# An antibody Fv against a DUF1659 protein

A lone tryptophan lay in a strand of the binding site on this target, a DUF1659 domain-containing protein from Rummeliibacillus. Much of the remaining site was a helical surface rich in alanine and leucine, bordered by strands and loops.

Target sequence: MATKTFEKGTLRIKFSTGVNTQGQMIEKTKAFQNVARDAQVENLAAVGTALASLFAHEWIGTGILMQESIQQ

Starting antibody Fv: VH: EVQLVESGGGLVQPGGSLRLSCAASGFTSDIYFIHWVRQAPGKGLEWVASIVPAAFITSYADSVKGRFTISADTSKNTAYLQMNSLRAEDTAVYYCAREDFYEDSDGDYRKLIRRDYWGQGTLVTVSS VL: DIQMTQSPSSLSASVGDRVTITCRASQSSSYYVAWYQQKPGKAPKLLIYSDSTLQSGVPSRFSGSRSGTDFTLTISSLQPEDFATYYCQQNNGLSWTFGQGTKVEIK

Modelled complex:
Amino acid sequence: MATKTFEKGTLRIKFSTGVNTQGQMIEKTKAFQNVARDAQVENLAAVGTALASLFAHEWIGTGILMQESIQQ
Amino acid sequence: EVQLVESGGGLVQPGGSLRLSCAASGFTSDIYFIHWVRQAPGKGLEWVASIVPAAFITSYADSVKGRFTISADTSKNTAYLQMNSLRAEDTAVYYCAREDFYEDSDGDYRKLIRRDYWGQGTLVTVSS
Amino acid sequence: DIQMTQSPSSLSASVGDRVTITCRASQSSSYYVAWYQQKPGKAPKLLIYSDSTLQSGVPSRFSGSRSGTDFTLTISSLQPEDFATYYCQQNNGLSWTFGQGTKVEIK
């Protein structure tokens, strides 16, 4: 029987820093570590909005990366 | 009416520990960040640590990483700074600062209303 | 890590003077700058956030601007209550960096 074990959570803020010489958007991500396993998505979204307000660049989106290991 | 009150400062020997508290009252924003900022006598401001209670995200200055731990108990509206392995250079007034964020009804993140609040500070003295 | 180099470290001015304080970031960044005022024995007070947005209750004689890696706080006509120490601060979300401070003294 296999089970999952939470290892870490990361909140990611993606924003645009400009356009390269080929006219393509330059995207950057700022990661915030140690997000709790049980943090509610509404809270993470609100936190993402507050964090995005601190960047001088256009906010593209907020993401979550949850890492788990499989135990057998 | 909003208020932040720090407590827990005092005199401690090098290698000792202290726990600072930052008690909040009167706040209405659900989206907020808590920061500890210290100021050595006659010196400038130095950021120490931050926490986002809603997501349990923390960040530390390199000078305190591994020795200090920031935490929060949202049921008590209180943040804490656990300071271990204290050194003489940790001597400072420690301020608790709170950033509150209020959403504009337009949903534009650039229009978030921000308010900051600071406590009165608590003195930590580390000496023999 | 971004360093904030603030200048001057102190200045003397008279009531009514135009005062300019600058900070230079060690590298270009995506993060906004804030400005704080601190009087002796008191906690810092936020004046300006997001480079140029005045905090509620801050007089319009205070203004902030960005040009590349240079950030400026301007007091257009200094008042007696403005004698204090001023700090710039880069807000990298959950990691703050303060400049060294500028003490504004009465001439």

All structures and changes in binding described here were predicted by computation, and none was observed in an experiment. Residues are numbered sequentially along each chain, not by an antibody scheme. Heavy and light denote the antibody's chains.

At the start, heavy Tyr109 lay against that tryptophan, target Trp59. Heavy Ile31, Phe33, Val52, Phe101 and Leu112 covered the helical surface, and heavy Ile57 met target Leu11, Phe32 and Val35. Light Ser30, Tyr31 and Tyr32 followed the target from Ser53 to His57. Each variant was built on the baseline, the best design up to that point, and compared with it.

## CDR-H3 and CDR-L1 along the helix

Heavy Tyr109Lys with light Tyr32Phe left predicted binding about the same, and neither replacement was kept. Tyrosine 109 had rested against target Ala52 and Trp59, whereas the lysine only grazed Thr49. Light Phe32 preserved the contacts from target Ser53 to Ala56 and the backbone hydrogen bond to Leu54. Neither the Trp59 contact nor the light-chain hydroxyl appeared essential.

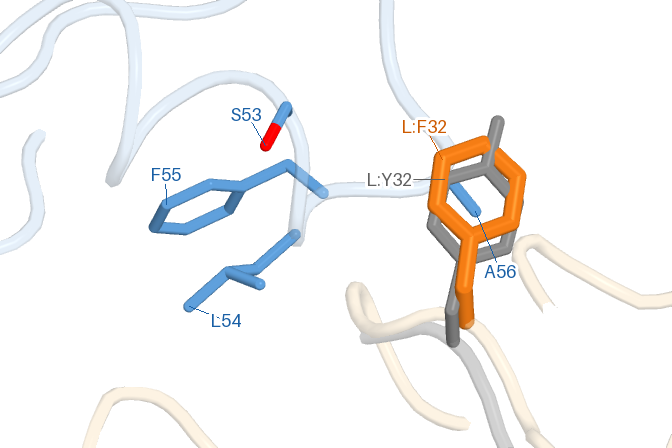
Light Tyr32Phe beside target Ser53, Leu54, Phe55 and Ala56, with the old side chain gray, the new one orange and the target blue. Only one of the repeated predictions is pictured each time, with dashes for its possible hydrogen bonds; the description keeps to bonds found in a majority of the models.

Predicted binding was weaker with heavy Phe101Ile and light Tyr31Leu. The new side chains still met target Ala50 and Phe55, respectively, but heavy Leu112 lost target Thr49 and light Ser30 lost target Phe15. Exchanging flat rings for branched chains may have disturbed the surrounding fit, though either replacement could have been responsible.

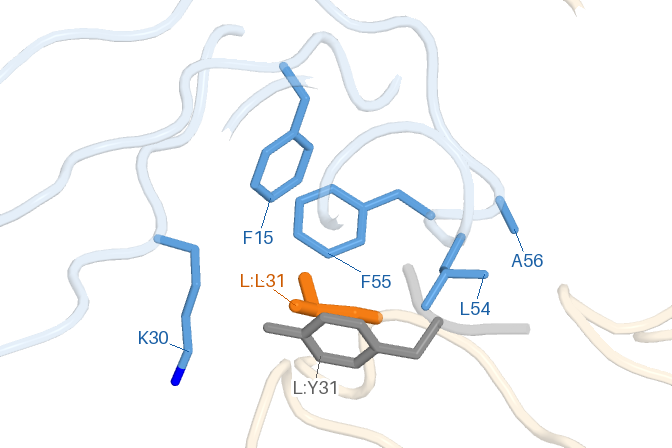
Light Tyr31Leu with target Phe15, Lys30, Leu54, Phe55 and Ala56.

Heavy Arg115Phe made predicted binding far weaker. The arginine, in CDR-H3, had no consistent contact with the target, and the variant could not be placed on the target with confidence. No lost contact explained this result, but the arginine may have supported the shape of its loop.

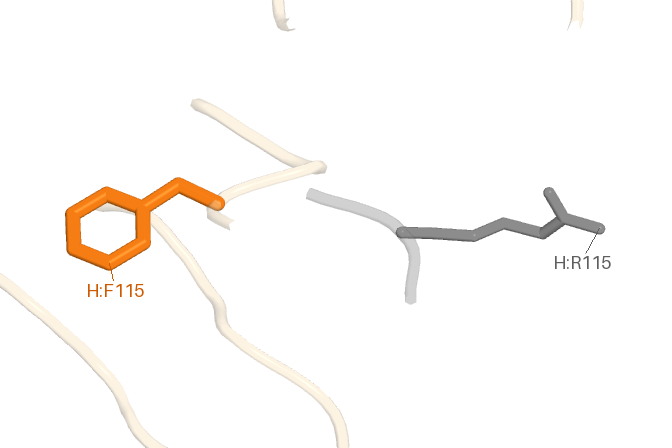
Heavy Arg115Phe, laid onto the earlier design's pose, with no target residue near enough to draw.

## CDR-H2 at the target loop

Heavy Phe56Gly gave stronger predicted binding and became the baseline. The phenylalanine had leaned on target Ala36, while glycine only brushed Asn34 and Ala36. Heavy Thr58 gained a hydrogen bond to target Asn34, and light Ser30 lost target Phe15. Removing the ring, or adding glycine's backbone freedom, plausibly let CDR-H2 settle better against this loop.

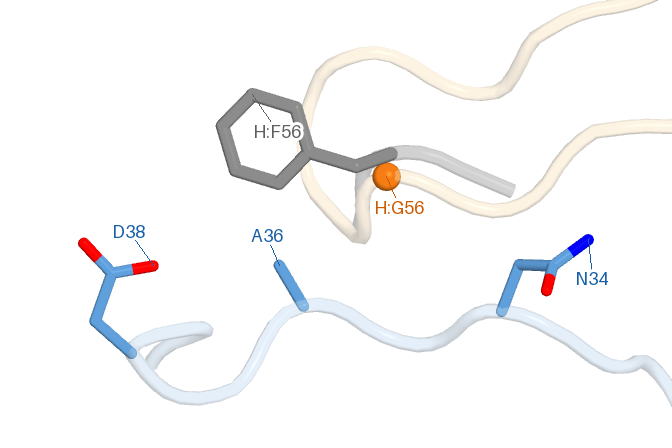
Heavy Phe56Gly near target Asn34, Ala36 and Asp38.

## Around target Leu54 and Phe55

Combining heavy Arg110Gly with light Tyr32Pro weakened predicted binding. Arginine 110 had made no stable contact, and glycine scarcely reached target Thr49. Proline kept target Leu54 and Phe55 but gave up Ser53, Ala56 and the backbone hydrogen bond, and light Asn91 also lost target Leu54. Proline has no amide hydrogen to donate, which made it the likelier cause, although it was not tested alone.

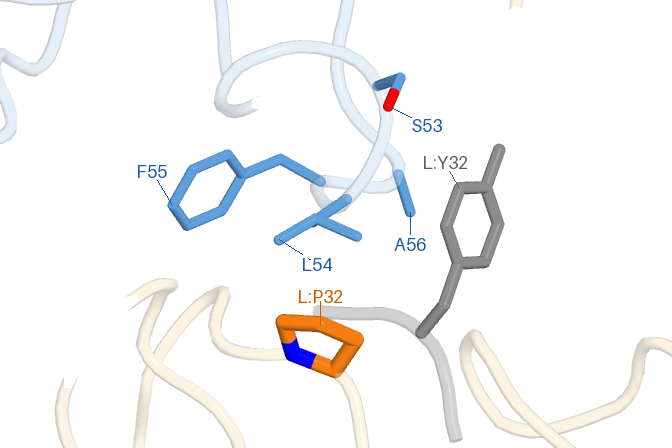
Light Tyr32Pro against target Ser53, Leu54, Phe55 and Ala56.

With light Tyr31Arg, predicted binding was essentially unchanged, so the baseline stood. Arginine retained the contact with target Phe55 but brought a positive charge close to target Lys30. Light Asn92 meanwhile gained a hydrogen bond to that lysine, which may have offset the repulsion.

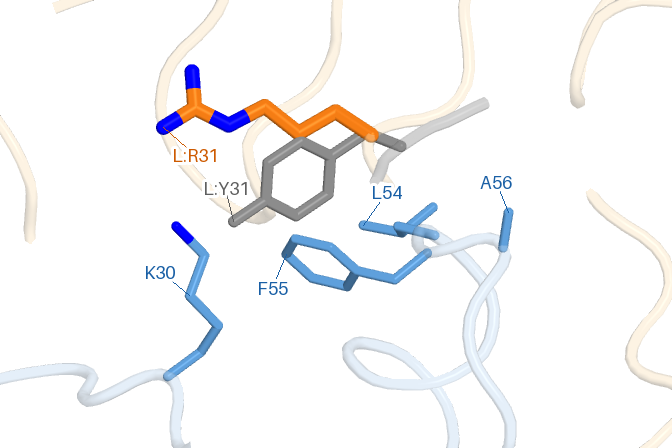
Light Tyr31Arg with target Lys30, Leu54, Phe55 and Ala56.

Heavy Phe101Tyr together with light Gly93Ala was predicted to bind more weakly. In this baseline, heavy Phe101 reached both target Ala50 and Leu54, but tyrosine held only Ala50. Light Ala93 made firmer contact with target Phe32 than glycine had, while the hydrogen bond from heavy Thr58 to target Asn34 disappeared. A hydroxyl may have suited the nonpolar helix poorly, or the added methyl may have strained CDR-L3.

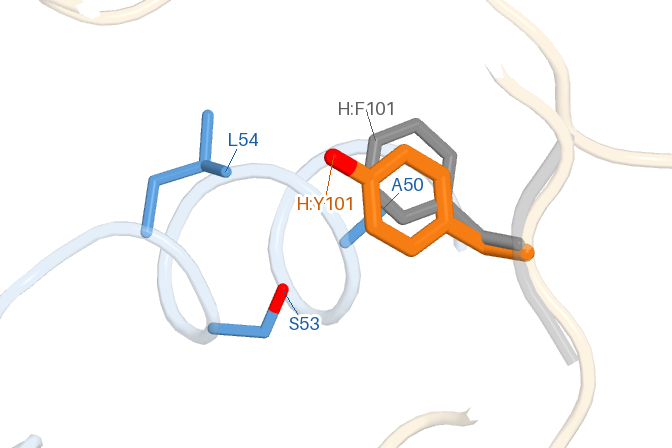
Heavy Phe101Tyr beside target Ala50, Ser53 and Leu54.

Heavy Arg114Leu made no clear difference to predicted binding and was set aside. The long arginine had lain against target Leu54, which leucine hardly reached. New contacts elsewhere, including heavy Ala55 with target Val47 and heavy Tyr109 with target Thr49, may have compensated. A more hydrophobic side chain brought no evident benefit here.

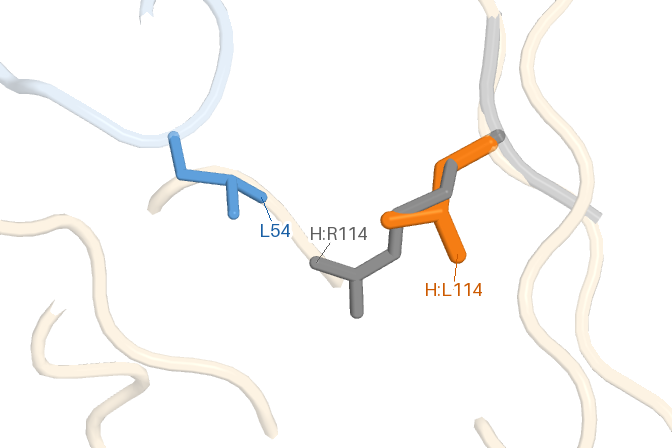
Heavy Arg114Leu next to target Leu54.

## CDR-H2 between strand and helix

Predicted binding also held level with heavy Thr58Gln, which was not adopted. Glutamine gave up the threonine's hydrogen bond to target Asn34 and only skimmed Gln33. That bond therefore seemed dispensable, and was probably not the main reason heavy Phe56Gly had helped.

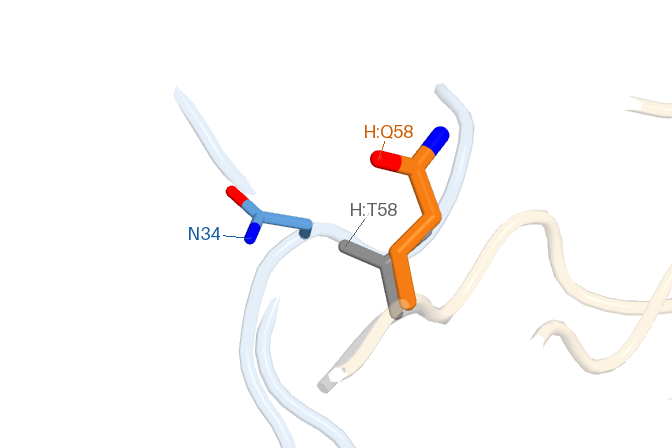
Heavy Thr58Gln near target Asn34.

Heavy Ile57Leu/Phe101Leu led to weaker predicted binding. Leucine 57 kept target Phe32 and Val35 but lost Leu11, and leucine 101 kept target Ala50 but lost Leu54. Both replacements were hydrophobic, yet each covered less of its patch. Shape thus appeared to matter as well as chemistry, though the cost could not be divided between them.

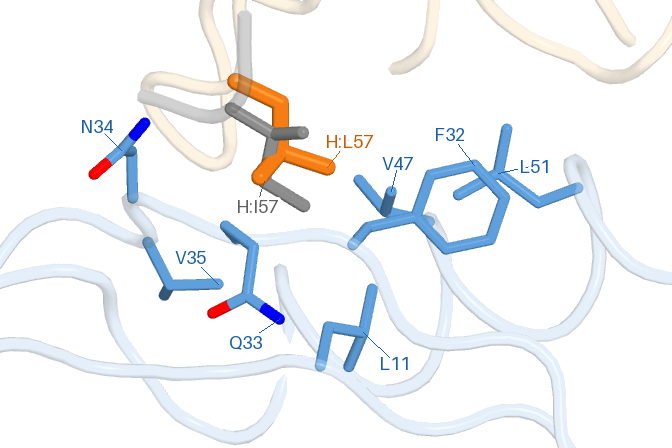
Heavy Ile57Leu among target Leu11, Phe32, Gln33, Asn34, Val35, Val47 and Leu51.

Heavy Ala55Gly weakened predicted binding as well. The backbone hydrogen bond to target Ala36 survived, while farther away light Tyr31 gained target Lys30 and light Tyr32 lost target Ser53. These shifts explained little. Losing the methyl may have left a gap near target Val47, or a second consecutive glycine may have made the loop too flexible.

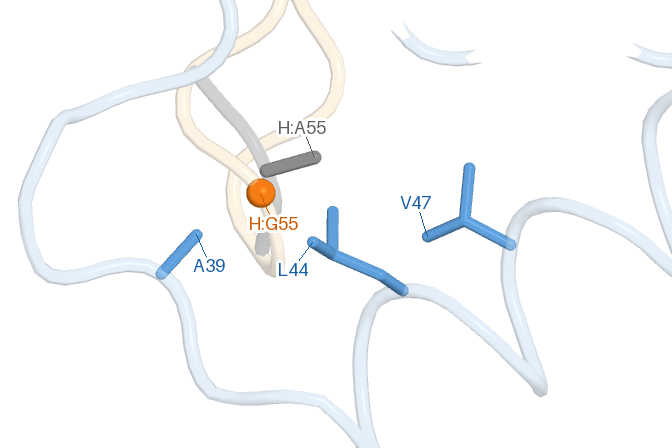
Heavy Ala55Gly facing target Ala39, Leu44 and Val47.

For heavy Ala55Gln/Ile57Met, the prediction was again weaker binding. Glutamine reached target Leu44 but lost the backbone hydrogen bond to Ala36, whereas methionine kept all the isoleucine's partners. Heavy Ile31 and Ala54 also lost target Val47 and Asn43, respectively. The long polar glutamine may have displaced the loop, but methionine could have contributed.

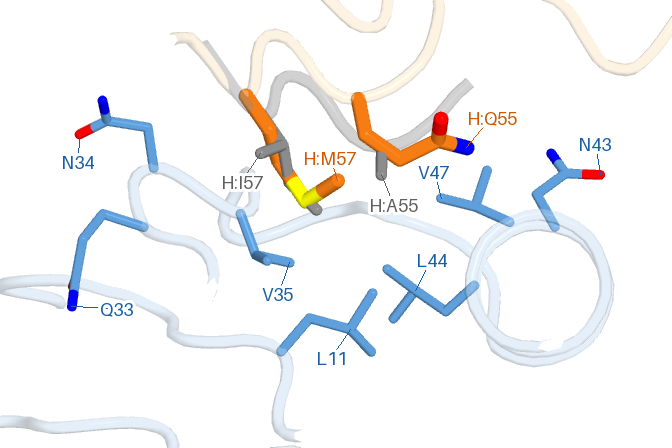
Heavy Ala55Gln/Ile57Met with target Leu11, Gln33, Asn34, Val35, Asn43, Leu44 and Val47.

Heavy Val52Leu with light Tyr31Val produced far weaker predicted binding. The original residues had contacted target Val47 and Phe55, respectively, and the variant had no reliable placement from which to read new contacts. A longer side chain at heavy 52 might have crowded the helix, but the pair did not isolate that effect.

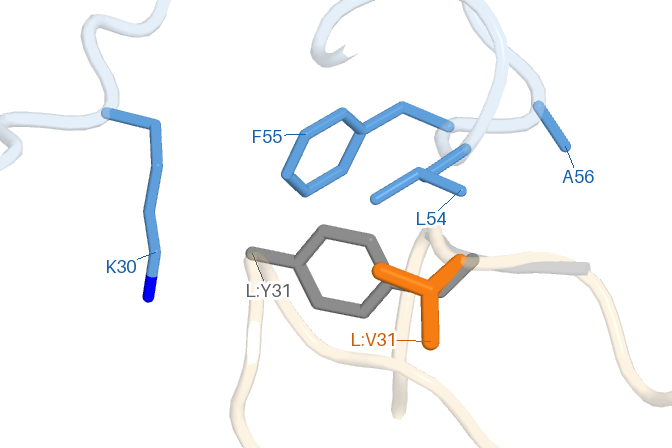
Light Tyr31Val with target Lys30, Leu54, Phe55 and Ala56.

## The light chain beside target Lys30

Light Tyr31Lys neither strengthened nor weakened predicted binding appreciably, and the baseline remained. Lysine still lay against target Phe55, while heavy Tyr109 gained target Thr49 and heavy Arg110 gained target Trp59. Like the earlier arginine, it suggested that light 31 did not require a ring.

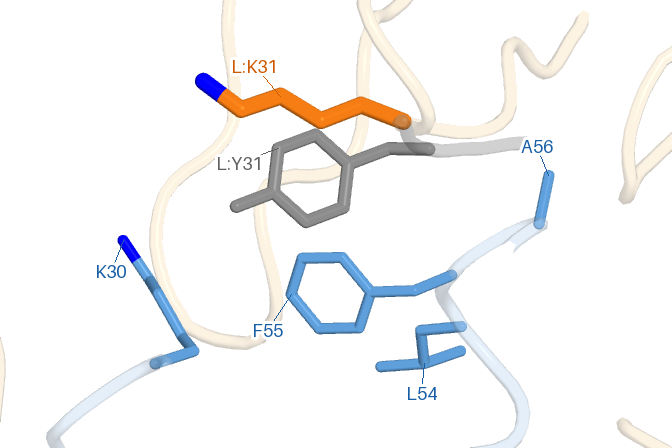
Light Tyr31Lys near target Lys30, Leu54, Phe55 and Ala56.

Light Tyr31Asp/Asn92Trp came out about even in predicted binding and was not carried forward. Aspartate traded the tyrosine's contact with target Phe55 for a faint touch on Leu54 and Phe55. Tryptophan lay against target Lys30, which asparagine had only grazed. The loss and gain may have cancelled, and the new acid formed no salt bridge.

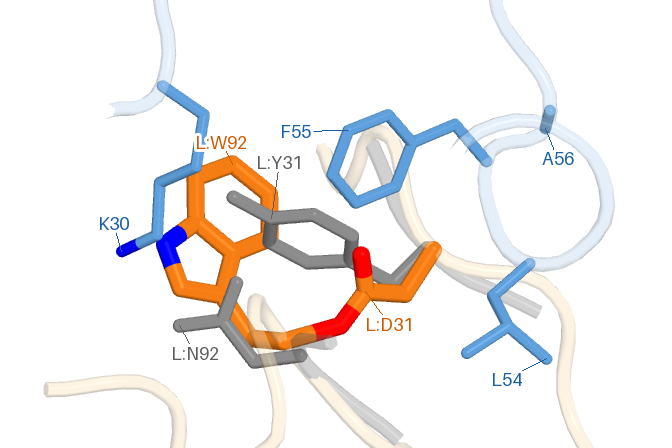
Light Tyr31Asp/Asn92Trp beside target Lys30, Leu54, Phe55 and Ala56.

Light Tyr31Gly/Asn92Asp strengthened predicted binding, and both replacements entered the baseline. Glycine made only glancing contact with target Leu54 and Phe55, but aspartate 92 formed a salt bridge with target Lys30. Heavy Ala55 also gained target Val47 as heavy Ile31 lost it. The charge pair was a plausible source of the improvement, perhaps helped by the space glycine left, though neither replacement was tested separately.

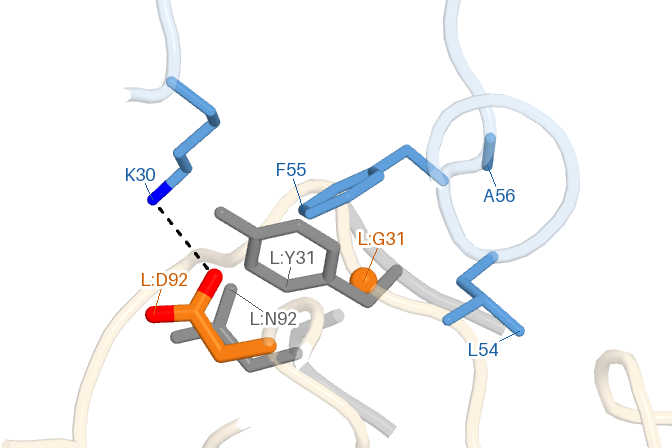
Light Tyr31Gly/Asn92Asp beside target Lys30, Leu54, Phe55 and Ala56.

## CDR-H2 beside target Leu44 and Val47

With heavy Ala55Val, predicted binding was stronger, and the replacement was kept. Valine preserved the backbone hydrogen bond to target Ala36 and the contact with Val47, while adding Ala39, Asn43 and Leu44. Heavy Ile31 regained target Val47, and the backbones of heavy Gly56 and Thr58 formed hydrogen bonds with target Asn34 and Gln33, respectively. Valine appeared to fill a hollow that glycine and alanine underfilled, without the length or polarity of glutamine.

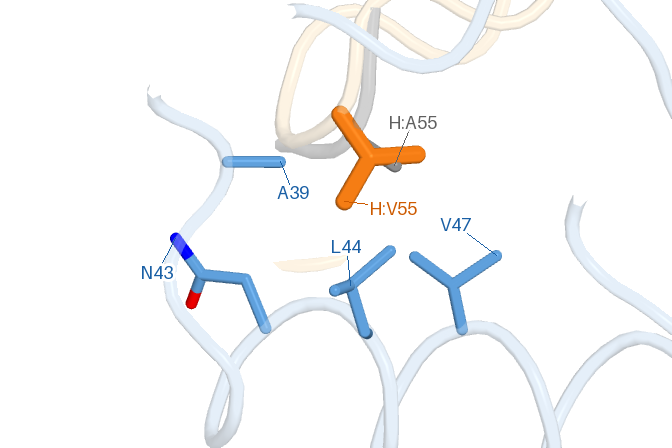
Heavy Ala55Val against target Ala39, Asn43, Leu44 and Val47.

## The assembled interface

This variant was the best overall, carrying heavy Ala55Val/Phe56Gly and light Tyr31Gly/Asn92Asp. Its predicted binding was far stronger than that of the starting design, and its interface was modelled with confidence.

Final antibody Fv: VH: EVQLVESGGGLVQPGGSLRLSCAASGFTSDIYFIHWVRQAPGKGLEWVASIVPAVGITSYADSVKGRFTISADTSKNTAYLQMNSLRAEDTAVYYCAREDFYEDSDGDYRKLIRRDYWGQGTLVTVSS VL: DIQMTQSPSSLSASVGDRVTITCRASQSSSGYVAWYQQKPGKAPKLLIYSDSTLQSGVPSRFSGSRSGTDFTLTISSLQPEDFATYYCQQNDGLSWTFGQGTKVEIK

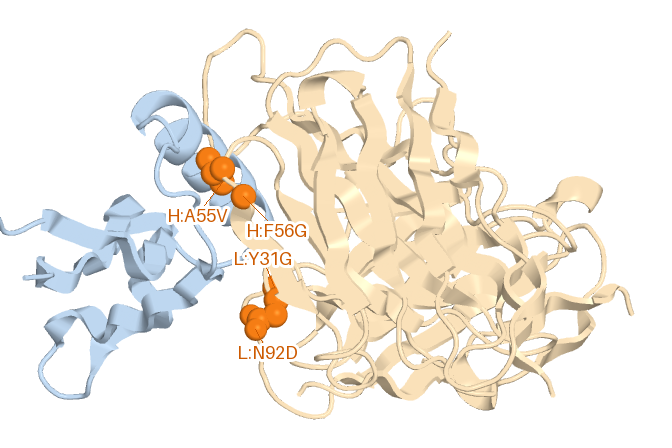
The whole final complex, with the target pale blue, the antibody pale orange and side chains that differ from the start as orange spheres.

## What the predictions favored

In CDR-H2, the predictions favored a compact hydrophobic side chain at heavy 55, with valine nestled against target Ala39, Asn43, Leu44 and Val47. Glycine was preferred to phenylalanine at heavy 56, in a loop that made backbone hydrogen bonds to target Gln33, Asn34 and Ala36.

The nonpolar surface was best served by retaining heavy Val52 against target Val47, heavy Ile57 against target Leu11, Phe32 and Val35, and heavy Phe101 against target Ala50 and Leu54. Every variant altering these had weaker predicted binding, although each carried a second replacement. Heavy Ile31, Phe33 and Leu112 and light Leu94 added hydrophobic contacts but were never varied.

On the light chain, the predictions favored an aromatic residue at 32 with its backbone bond to target Leu54 intact, and aspartate at 92 opposite target Lys30, accompanied by glycine at 31. Light 31 and heavy 58, 109 and 114 appeared comparatively tolerant. The clearest replacements to avoid were glycine at heavy 55 and phenylalanine at heavy 115, where the original arginine mattered despite making no lasting contact. On evidence from paired replacements, glutamine at heavy 55, leucine at heavy 52 and proline at light 32 were also disfavored.